A lone tryptophan, sitting in a loop just past the end of a helix, marks this site on a DUF4332 domain-containing protein from unclassified Chloroflexota. The binder was an antibody Fv. Its structures and all effects on binding were computed, and none has been tested experimentally.

Target sequence: MDGLDRLPPRAGGSAAADVRIRALAVWPGLDRKKLARTCGDPVRVARLVERRTALPRESIIGILEGRS

Starting Fv: VH: QVQLVQSGGEVKKPGASVKVSCKASGYSLKLHGMSWVRQAPGQGLEWMGWIFAGAGNINYEQKFQGRVTMTTDTSTGTAYMELRSLTSDDTAVYYCARLNFVVLDGNLLLLNTVWGQGTTVTVSS VL: DIQLTQSPDSLAVSLGERATINCKSSQSFLDSSSSKNPLAWYQQKPGQPPKLLIYWASTRASGVPDRFSGSGSGTDFTLTISSLQAEDVAVYYCQQSEGTTITFGGGTKVDIK

Modelled complex:
Amino acid sequence: MDGLDRLPPRAGGSAAADVRIRALAVWPGLDRKKLARTCGDPVRVARLVERRTALPRESIIGILEGRS
Amino acid sequence: QVQLVQSGGEVKKPGASVKVSCKASGYSLKLHGMSWVRQAPGQGLEWMGWIFAGAGNINYEQKFQGRVTMTTDTSTGTAYMELRSLTSDDTAVYYCARLNFVVLDGNLLLLNTVWGQGTTVTVSS
Amino acid sequence: DIQLTQSPDSLAVSLGERATINCKSSQSFLDSSSSKNPLAWYQQKPGQPPKLLIYWASTRASGVPDRFSGSGSGTDFTLTISSLQAEDVAVYYCQQSEGTTITFGGGTKVDIK
Repeated sequence: MDGLDRLPPRAGGSAAADVRIRALAVWPGLDRKKLARTCGDPVRVARLVERRTALPRESIIGILEGRS
Repeated sequence: QVQLVQSGGEVKKPGASVKVSCKASGYSLKLHGMSWVRQAPGQGLEWMGWIFAGAGNINYEQKFQGRVTMTTDTSTGTAYMELRSLTSDDTAVYYCARLNFVVLDGNLLLLNTVWGQGTTVTVSS
Repeated sequence: DIQLTQSPDSLAVSLGERATINCKSSQSFLDSSSSKNPLAWYQQKPGQPPKLLIYWASTRASGVPDRFSGSGSGTDFTLTISSLQAEDVAVYYCQQSEGTTITFGGGTKVDIK
């Protein structure tokens, strides 16, 4: 059951903004300037998050993309 | 199937504490939030807070700050809610619910997507 | 703080007739450029936990019958049951979030007349 959290990917579009919004909701202490510079790329956002969690990178990306 | 199975009902005296467990199956507890919601007899739903185990983040409703502790044991897939300094006003059914952080078109909505069966806590002298 | 006010507190509706439940938010969270409203509806049948019914104001959750529909935007939202069935006897709750803080409406009890 997908579709609740998922939008078609697009560069710099609403999908990228959605990743950043979810990241801040889940990790409110993230540096907003550094987060903006990721352009919503889940891999780049995961690099910011890795210092705040023991989760492996693939799980972080799963959270950022809204996967189960 | 995604399932949340809660611990059994409890009877407590005023001043005691209660710790309710919520065992998650069919998904990874680390990847979603867990919301705790209570319902006093004949009353509506009252949100108590959530924990996002994988993120190490917690948000308690202001009314419960200082009295509630939410934790997880990720090795067993179990979430816990402990409420201290109980009074008769804490008599309620306590629910855990998987909390999905959904985003669409720049809007955030937190959704209680799967609910446990509830745990009745009765506080009486 | 968001307040969600549901009306009516209770209603009785004949089988096969329409039930209409209102939820009013004290403030709008809708982005001016978005059509998606961050509101959910839950159904709680007697003796059961709540169940997600509708999210984003109008999207039915999986397995929810077509007779349930949600509408509204901004601050005013409606849940409609187009042809009430016996199994629809329940209390219905609307829900929003302010950031990551969750708020429920007070509930609307629906009974068979």

H: and L: mark the antibody's heavy and light chains, and unprefixed residues belong to the target. Numbering runs sequentially along each chain rather than following an antibody scheme.

In the starting model, CDR-H2 lay against Val26, Trp27, Pro28, Thr53 and Ile63. CDR-H3 followed the helix from Asp18 to Val26, while CDR-H1 reached Leu55, Ser59 and Ile63. The light chain touched Leu4 and Ala25. Each candidate was built on the current lead, initially this starting design, and compared with it.

## Candidate 1: positions H:52 and H:101

The H:F52V and H:F101R replacements seemed, in the prediction, to hurt binding badly. H:Phe52 in CDR-H2 had packed against Val26 and Ile63, and H:Phe101 in CDR-H3 against Ala25 and Val26, with its backbone hydrogen-bonded to Arg22. The candidate had no reliable bound pose. A smaller valine and a charged arginine were probably poor substitutes for aromatic rings on this nonpolar patch.

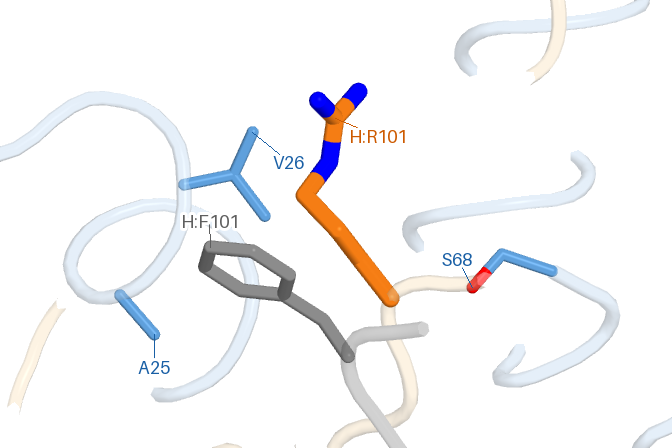
H:F101R beside target Ala25, Val26 and Ser68, with the old side chain gray, the new one orange and the target's residues blue. Dashes in these pictures mark polar contacts in a single prediction; the description keeps to bonds found in a majority of the models.

## Candidate 2: CDR-H2 and CDR-H3

Set against the current lead, the candidate with H:F52P, H:G54Q and H:D105T was predicted to be far inferior. It could not be placed with confidence. Proline removed the ring covering Val26 and Ile63, and glutamine may have strained the turn where the H:Gly54 backbone bonded to Thr53. H:Asp105 had only grazed Asp18, making it a less obvious suspect.

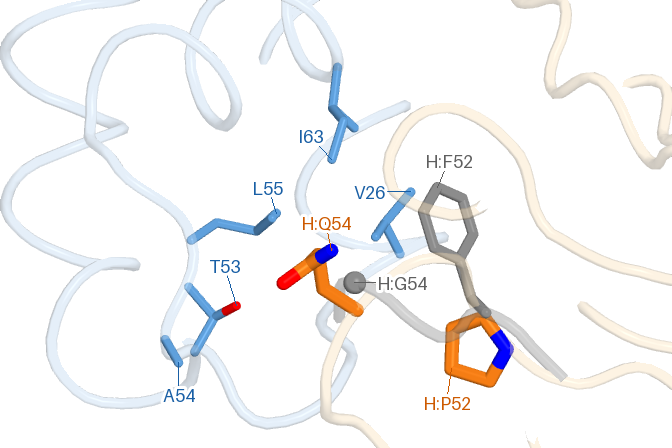
H:G54Q and H:F52P, overlaid on the earlier pose, near target Val26, Thr53 and Ile63.

## Candidate 3: positions H:30 and H:104

With H:K30L and H:L104G in place, the modelled antibody plausibly bound better. In CDR-H1, leucine packed against Leu55 as lysine had, but offered that nonpolar neighbor an uncharged partner. In CDR-H3, glycine gave up a marginal touch on Asp18. Either could have supplied the gain, and both were carried into the new lead.

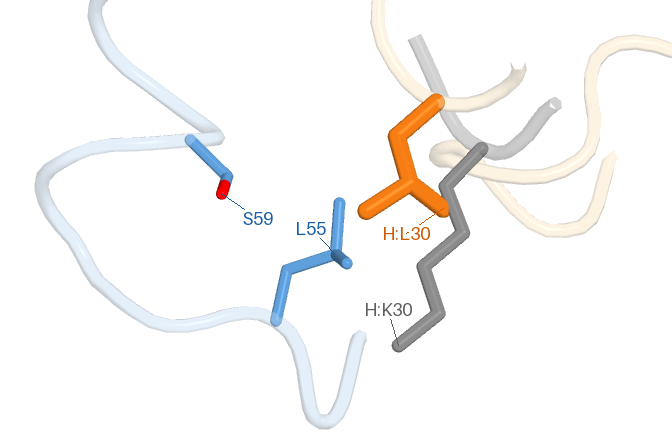
H:K30L beside target Leu55 and Ser59.

## Candidate 4: CDR-H1 and CDR-H3

Compared with the current lead, the antibody carrying H:L30V, H:F101S and H:V102I showed a large loss of predicted affinity. No dependable pose emerged. H:Leu30 had rested on Leu55, and H:Val102 had only brushed Arg22. Like the earlier arginine, serine at H:101 took an aromatic ring away from Ala25 and Val26, a likely cost, although neither replacement was tested alone.

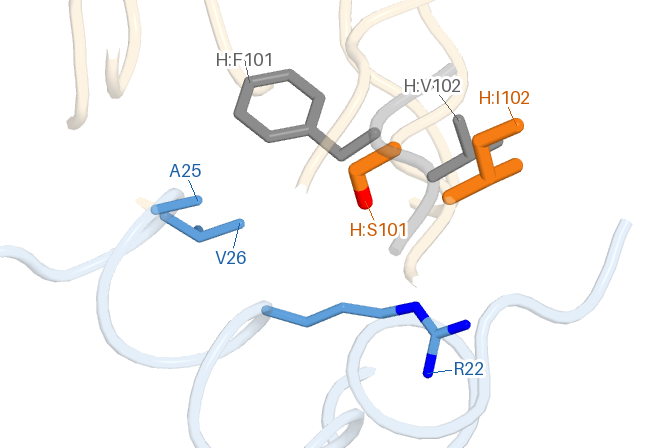
H:F101S and H:V102I near target Arg22, Ala25 and Val26.

## Candidate 5: a stretch of CDR-H1

For the candidate with H:L30K, H:L31D and H:H32Y, computed binding deteriorated sharply. The restored lysine still lay against Leu55, but H:Asp31 only skimmed Ser59 and Ile63, whereas leucine had packed on Ile63. H:Tyr32 grazed Arg67, much as histidine had grazed Arg67 and Ser68. Exchanging both leucines for charged residues probably suited this largely nonpolar surface poorly.

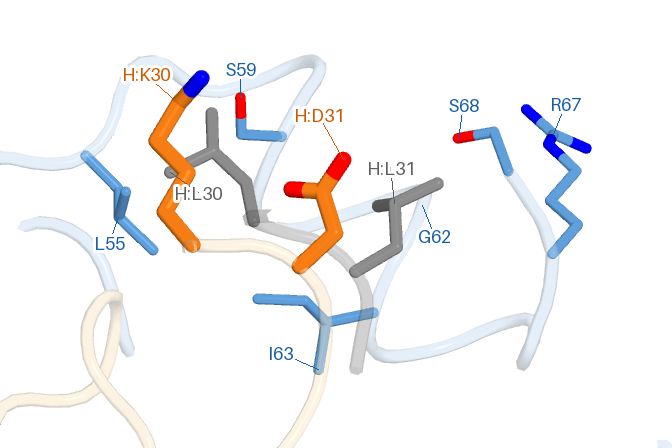
H:L31D and H:L30K near target Leu55, Ser59 and Ile63.

## Candidate 6: positions H:55 and H:103

H:A55Y together with H:V103H appeared to do serious harm to predicted binding. H:Ala55 in CDR-H2 had nestled against Trp27 and hydrogen-bonded to it through its own backbone. H:Val103 in CDR-H3 had fitted against Asp18, Ile21 and Arg22. The bound arrangement became uncertain, suggesting that at least one of these close fits could not accept a bulky, more polar ring.

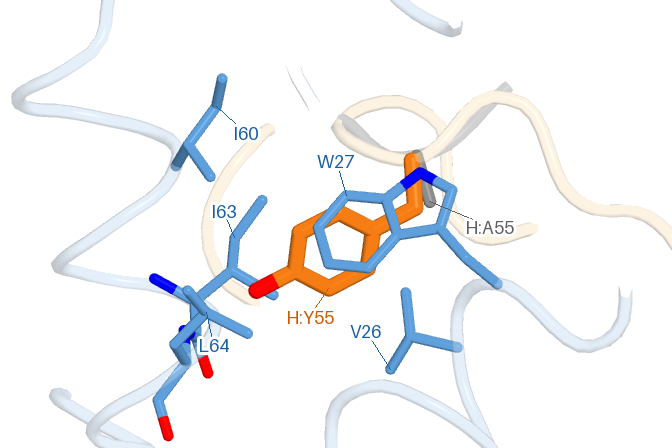
H:A55Y, overlaid on the earlier pose, near target Val26, Trp27 and Ile63.

## Candidate 7: positions H:31 and L:100

The H:L31F and L:T100S candidate was computed to be inferior to the current lead. Phenylalanine packed on Ser59 instead of Ile63, and in CDR-L3 serine exchanged threonine's packing on Ala25 for a hydrogen bond to that residue's backbone. H:Trp50 also gained contact with Val26, and H:Leu108 with Ile21. These additions apparently did not repay the loss of the original fit.

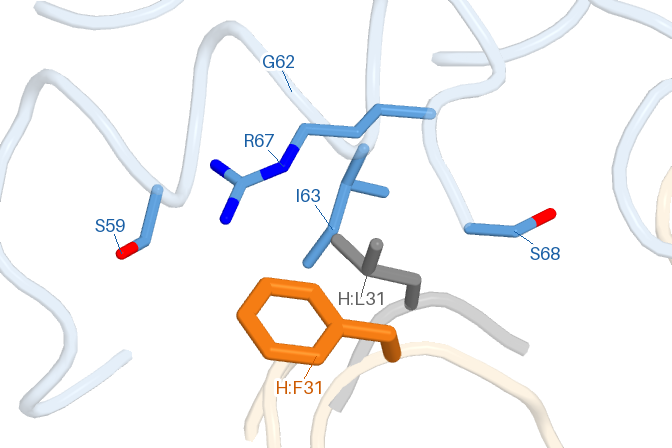
H:L31F near target Ser59 and Ile63.

## Candidate 8: positions H:31, H:106 and H:108

With H:L31Y, H:G106D and H:L108F, the antibody was expected to bind worse. Tyrosine kept Ile63 and spread over Ser59, Gly62, Arg67 and Ser68. In CDR-H3, H:Phe108 added Ile21 to leucine's contact with Ala25, while H:Asp106 merely brushed Ile21, as glycine had. L:Thr100 lost its packing on Ala25, but otherwise the contacts hardly explained the decline. Touching more of the target did not guarantee a better prediction.

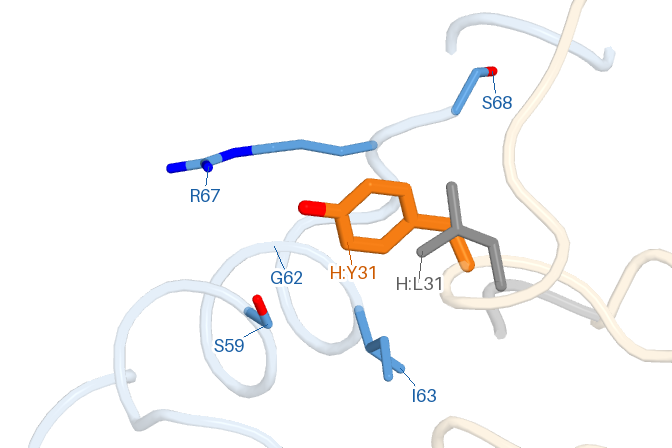
H:L31Y near target Ser59, Gly62, Ile63, Arg67 and Ser68.

## Candidate 9: all three heavy-chain CDRs

The antibody bearing H:L31I, H:G54S and H:G106N showed a steep fall in modelled affinity relative to the current lead. Its position on the target was unresolved. Isoleucine branches closer to the backbone than leucine, which may have spoiled the fit on Ile63. Replacing H:Gly54 at Thr53 and H:Gly106 near Ile21 may also have restricted the loops, since glycine allows backbone angles that other residues resist.

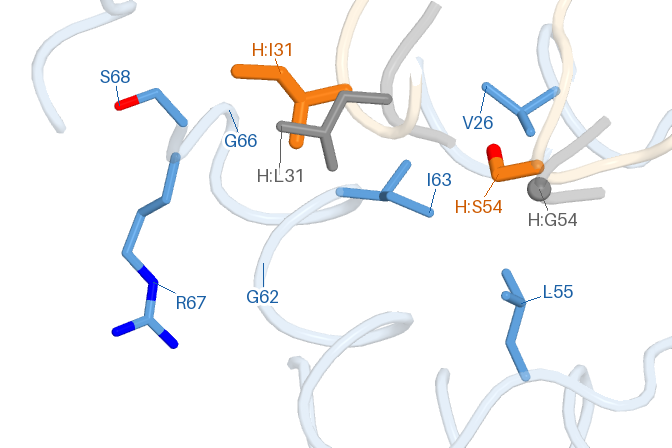
H:L31I and H:G54S near target Val26, Leu55 and Ile63.

## Candidate 10: positions H:31 and H:108

After H:L31K and H:L108P, predicted binding worsened greatly. The leucines had packed on Ile63 and Ala25, respectively, and no trustworthy pose remained without them. Lysine brought charge to a nonpolar contact, while proline shortened the side chain and constrained the CDR-H3 backbone. Either could account for the result.

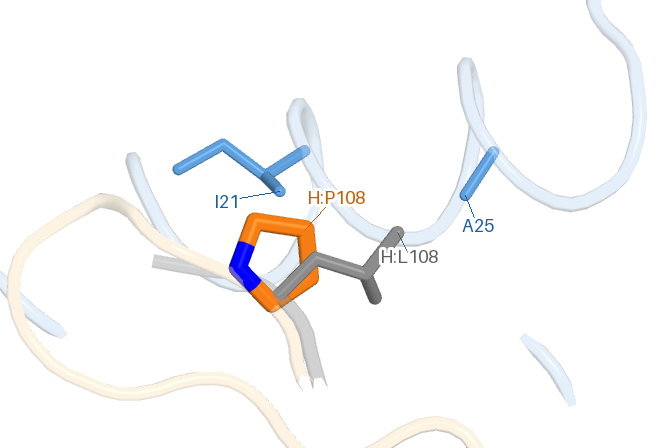
H:L108P, overlaid on the earlier pose, beside target Ile21 and Ala25.

## Candidate 11: positions H:31 and H:106

Pairing H:L31I with H:G106V seemed to damage computed binding severely. The former contacts, leucine's packing on Ile63 and glycine's light touch on Ile21, gave way to an uncertain pose. H:Gly54 was intact this time, so changing it was not necessary for such a loss. Both new residues were nonpolar, pointing to shape or backbone freedom as the likelier problem.

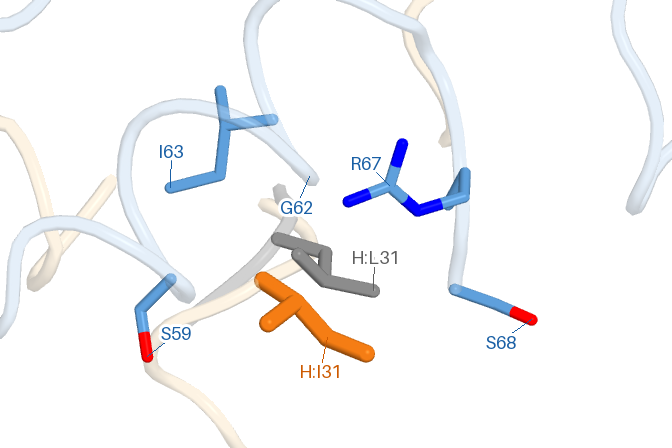
H:L31I near target Ser59, Gly62 and Ile63.

## Candidate 12: positions H:56, H:58 and H:107

Against the current lead, the candidate with H:G56W, H:I58T and H:N107A was predicted to be superior. H:Gly56 in CDR-H2 had made no lasting contact, but tryptophan lay across the target loop at Arg52, Thr53 and Ala54. Its broad ring suits backbone and the aliphatic part of an arginine, making it the likeliest contributor. Positions H:58 and H:107 made no stable target contact before or after. All three replacements joined the lead.

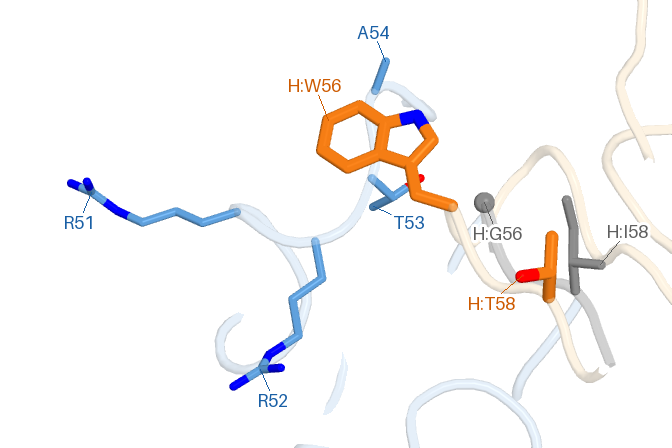
H:G56W and H:I58T with target Arg52, Thr53 and Ala54.

## Candidate 13: CDR-H1 and the light chain

With H:H32R, L:S35G and L:E98Y, the modelled antibody plausibly bound about as well as before. Arginine packed against Ser68, which histidine had only grazed. Neither light-chain position, in CDR-L1 or CDR-L3, engaged the target in either design. The closer contact brought no evident net benefit, and the current lead was retained.

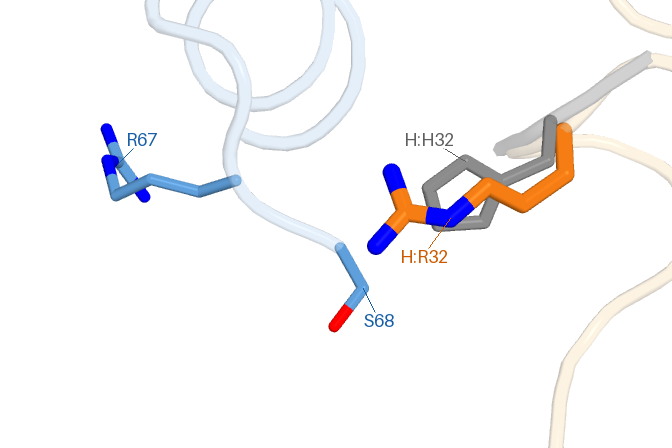
H:H32R beside target Arg67 and Ser68.

## Candidate 14: positions H:57, H:105 and H:106

Relative to the current lead, H:N57W, H:D105M and H:G106D brought a major drop in expected affinity. No convincing pose was found. H:Asn57 in CDR-H2 had hydrogen-bonded to the Val26 backbone, a role that a bulky tryptophan would struggle to reproduce. H:Asp105 had only skimmed Asp18, and H:Gly106 both Asp18 and Ile21, but the loss of that glycine was another possible cause.

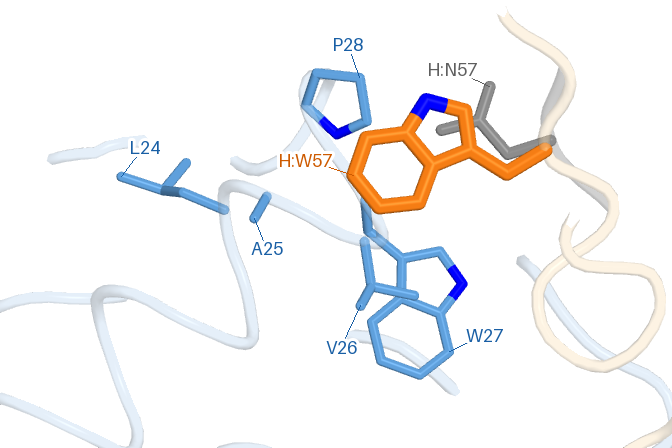
H:N57W, overlaid on the earlier pose, near target Val26, Trp27 and Pro28.

## Candidate 15: CDR-H1 and CDR-H2

For the H:G33A, H:M34I and H:W56N candidate, predicted binding declined. Asparagine just reached Arg52, giving up tryptophan's coverage of Arg52, Thr53 and Ala54, which was consistent with a useful role for the ring. However, H:Leu31 also lost its packing on Ile63. Positions H:33 and H:34 never held a target contact here, but their replacements may have reshaped CDR-H1.

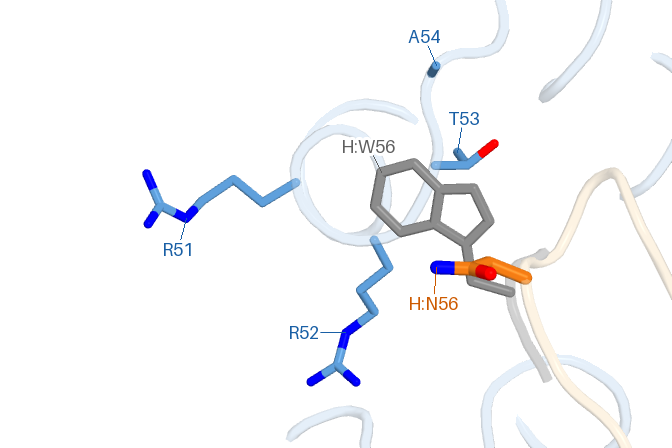
H:W56N beside target Arg52, Thr53 and Ala54.

## Candidate 16: positions H:32, H:112 and H:113

H:H32R, combined with H:N112M and H:T113D, seemed to help in the prediction. Arginine hydrogen-bonded to the backbone of Ser68, where histidine had made only a glancing contact, and the pose shifted. The two positions at the base of CDR-H3 remained without stable target contacts. Because H:H32R had brought no net gain with other partners, these replacements may have helped indirectly by repositioning the loops. All three were carried forward.

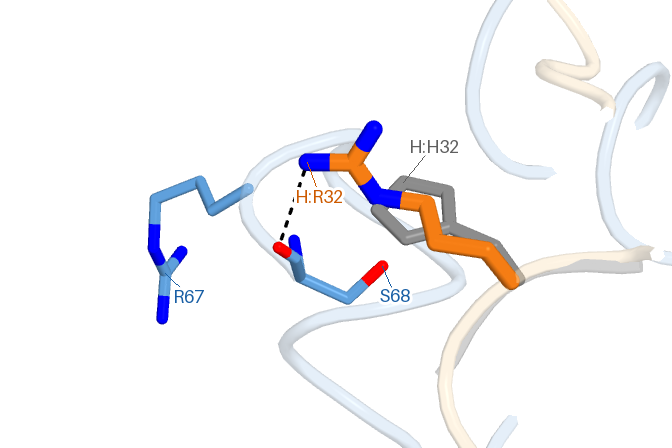
H:H32R near target Arg67 and Ser68.

## Candidate 17: CDR-H1 and the CDR-H3 tip

The candidate with H:L31F and H:G106S was computed to be far inferior to the current lead. In the shifted pose, H:Leu31 had packed on Leu55 and bonded through its backbone to Ser68. Phenylalanine kept Leu55 and added Ser59, but lost that bond. H:Ser106 formed a backbone hydrogen bond to Asp18, where glycine had only brushed Asp18 and Ile21. This exchange of bonds did not readily explain so large a decline.

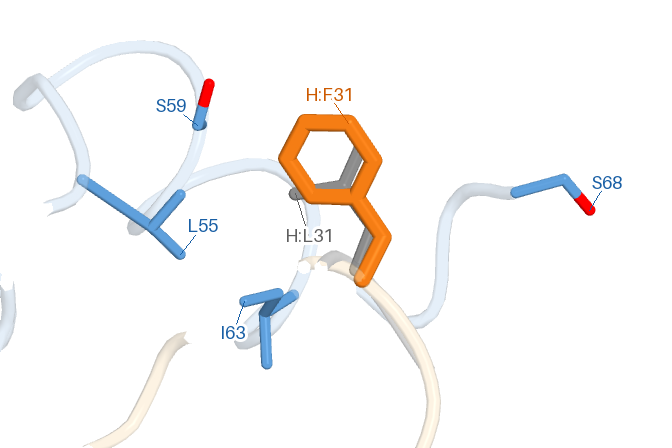
H:L31F near target Leu55, Ser59 and Ser68.

## What the predictions favor

Candidate 16 was the best design overall, with a confidently modelled interface and far better predicted binding than the start. It carried H:K30L, H:H32R, H:G56W, H:I58T, H:L104G, H:N107A, H:N112M and H:T113D, with the light chain unchanged.

Final Fv: VH: QVQLVQSGGEVKKPGASVKVSCKASGYSLLLRGMSWVRQAPGQGLEWMGWIFAGAWNTNYEQKFQGRVTMTTDTSTGTAYMELRSLTSDDTAVYYCARLNFVVGDGALLLLMDVWGQGTTVTVSS VL: DIQLTQSPDSLAVSLGERATINCKSSQSFLDSSSSKNPLAWYQQKPGQPPKLLIYWASTRASGVPDRFSGSGSGTDFTLTISSLQAEDVAVYYCQQSEGTTITFGGGTKVDIK

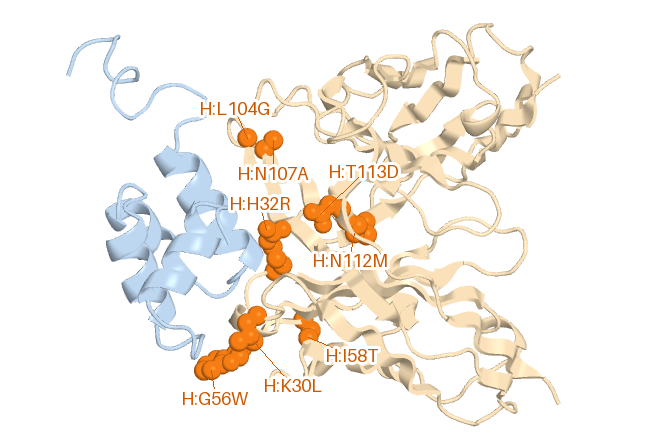
The final complex, with the target pale blue, the antibody pale orange and side chains that differ from the start as orange spheres.

Because replacements always came in groups, the preferences at individual positions remain inferences. The predictions favored aromatic rings at H:Phe52 and H:Phe101, covering Ala25, Val26 and Ile63, with compact nonpolar residues nearby: H:Ala55 against Trp27, H:Val103 against Asp18, Ile21 and Arg22, and H:Leu108 against Ala25, which L:Thr100 also touched. H:Gly54 and H:Asn57 supplied hydrogen bonds to Thr53 and the Val26 backbone.

Around this core, the models preferred leucines at H:30 and H:31 against Leu55, a broad ring at H:56 over Arg52 to Ala54 and, in the shifted pose, arginine at H:32 reaching the Ser68 backbone.

The predictions argued against putting charge on the nonpolar contacts, removing the central aromatic rings, or crowding H:55, H:57 and H:103. Every candidate that replaced H:Leu31, H:Gly54 or H:Gly106 fared worse, even when it added contacts. What they favored was preserving the close-fitting core and its glycines while extending onto neighboring target surface.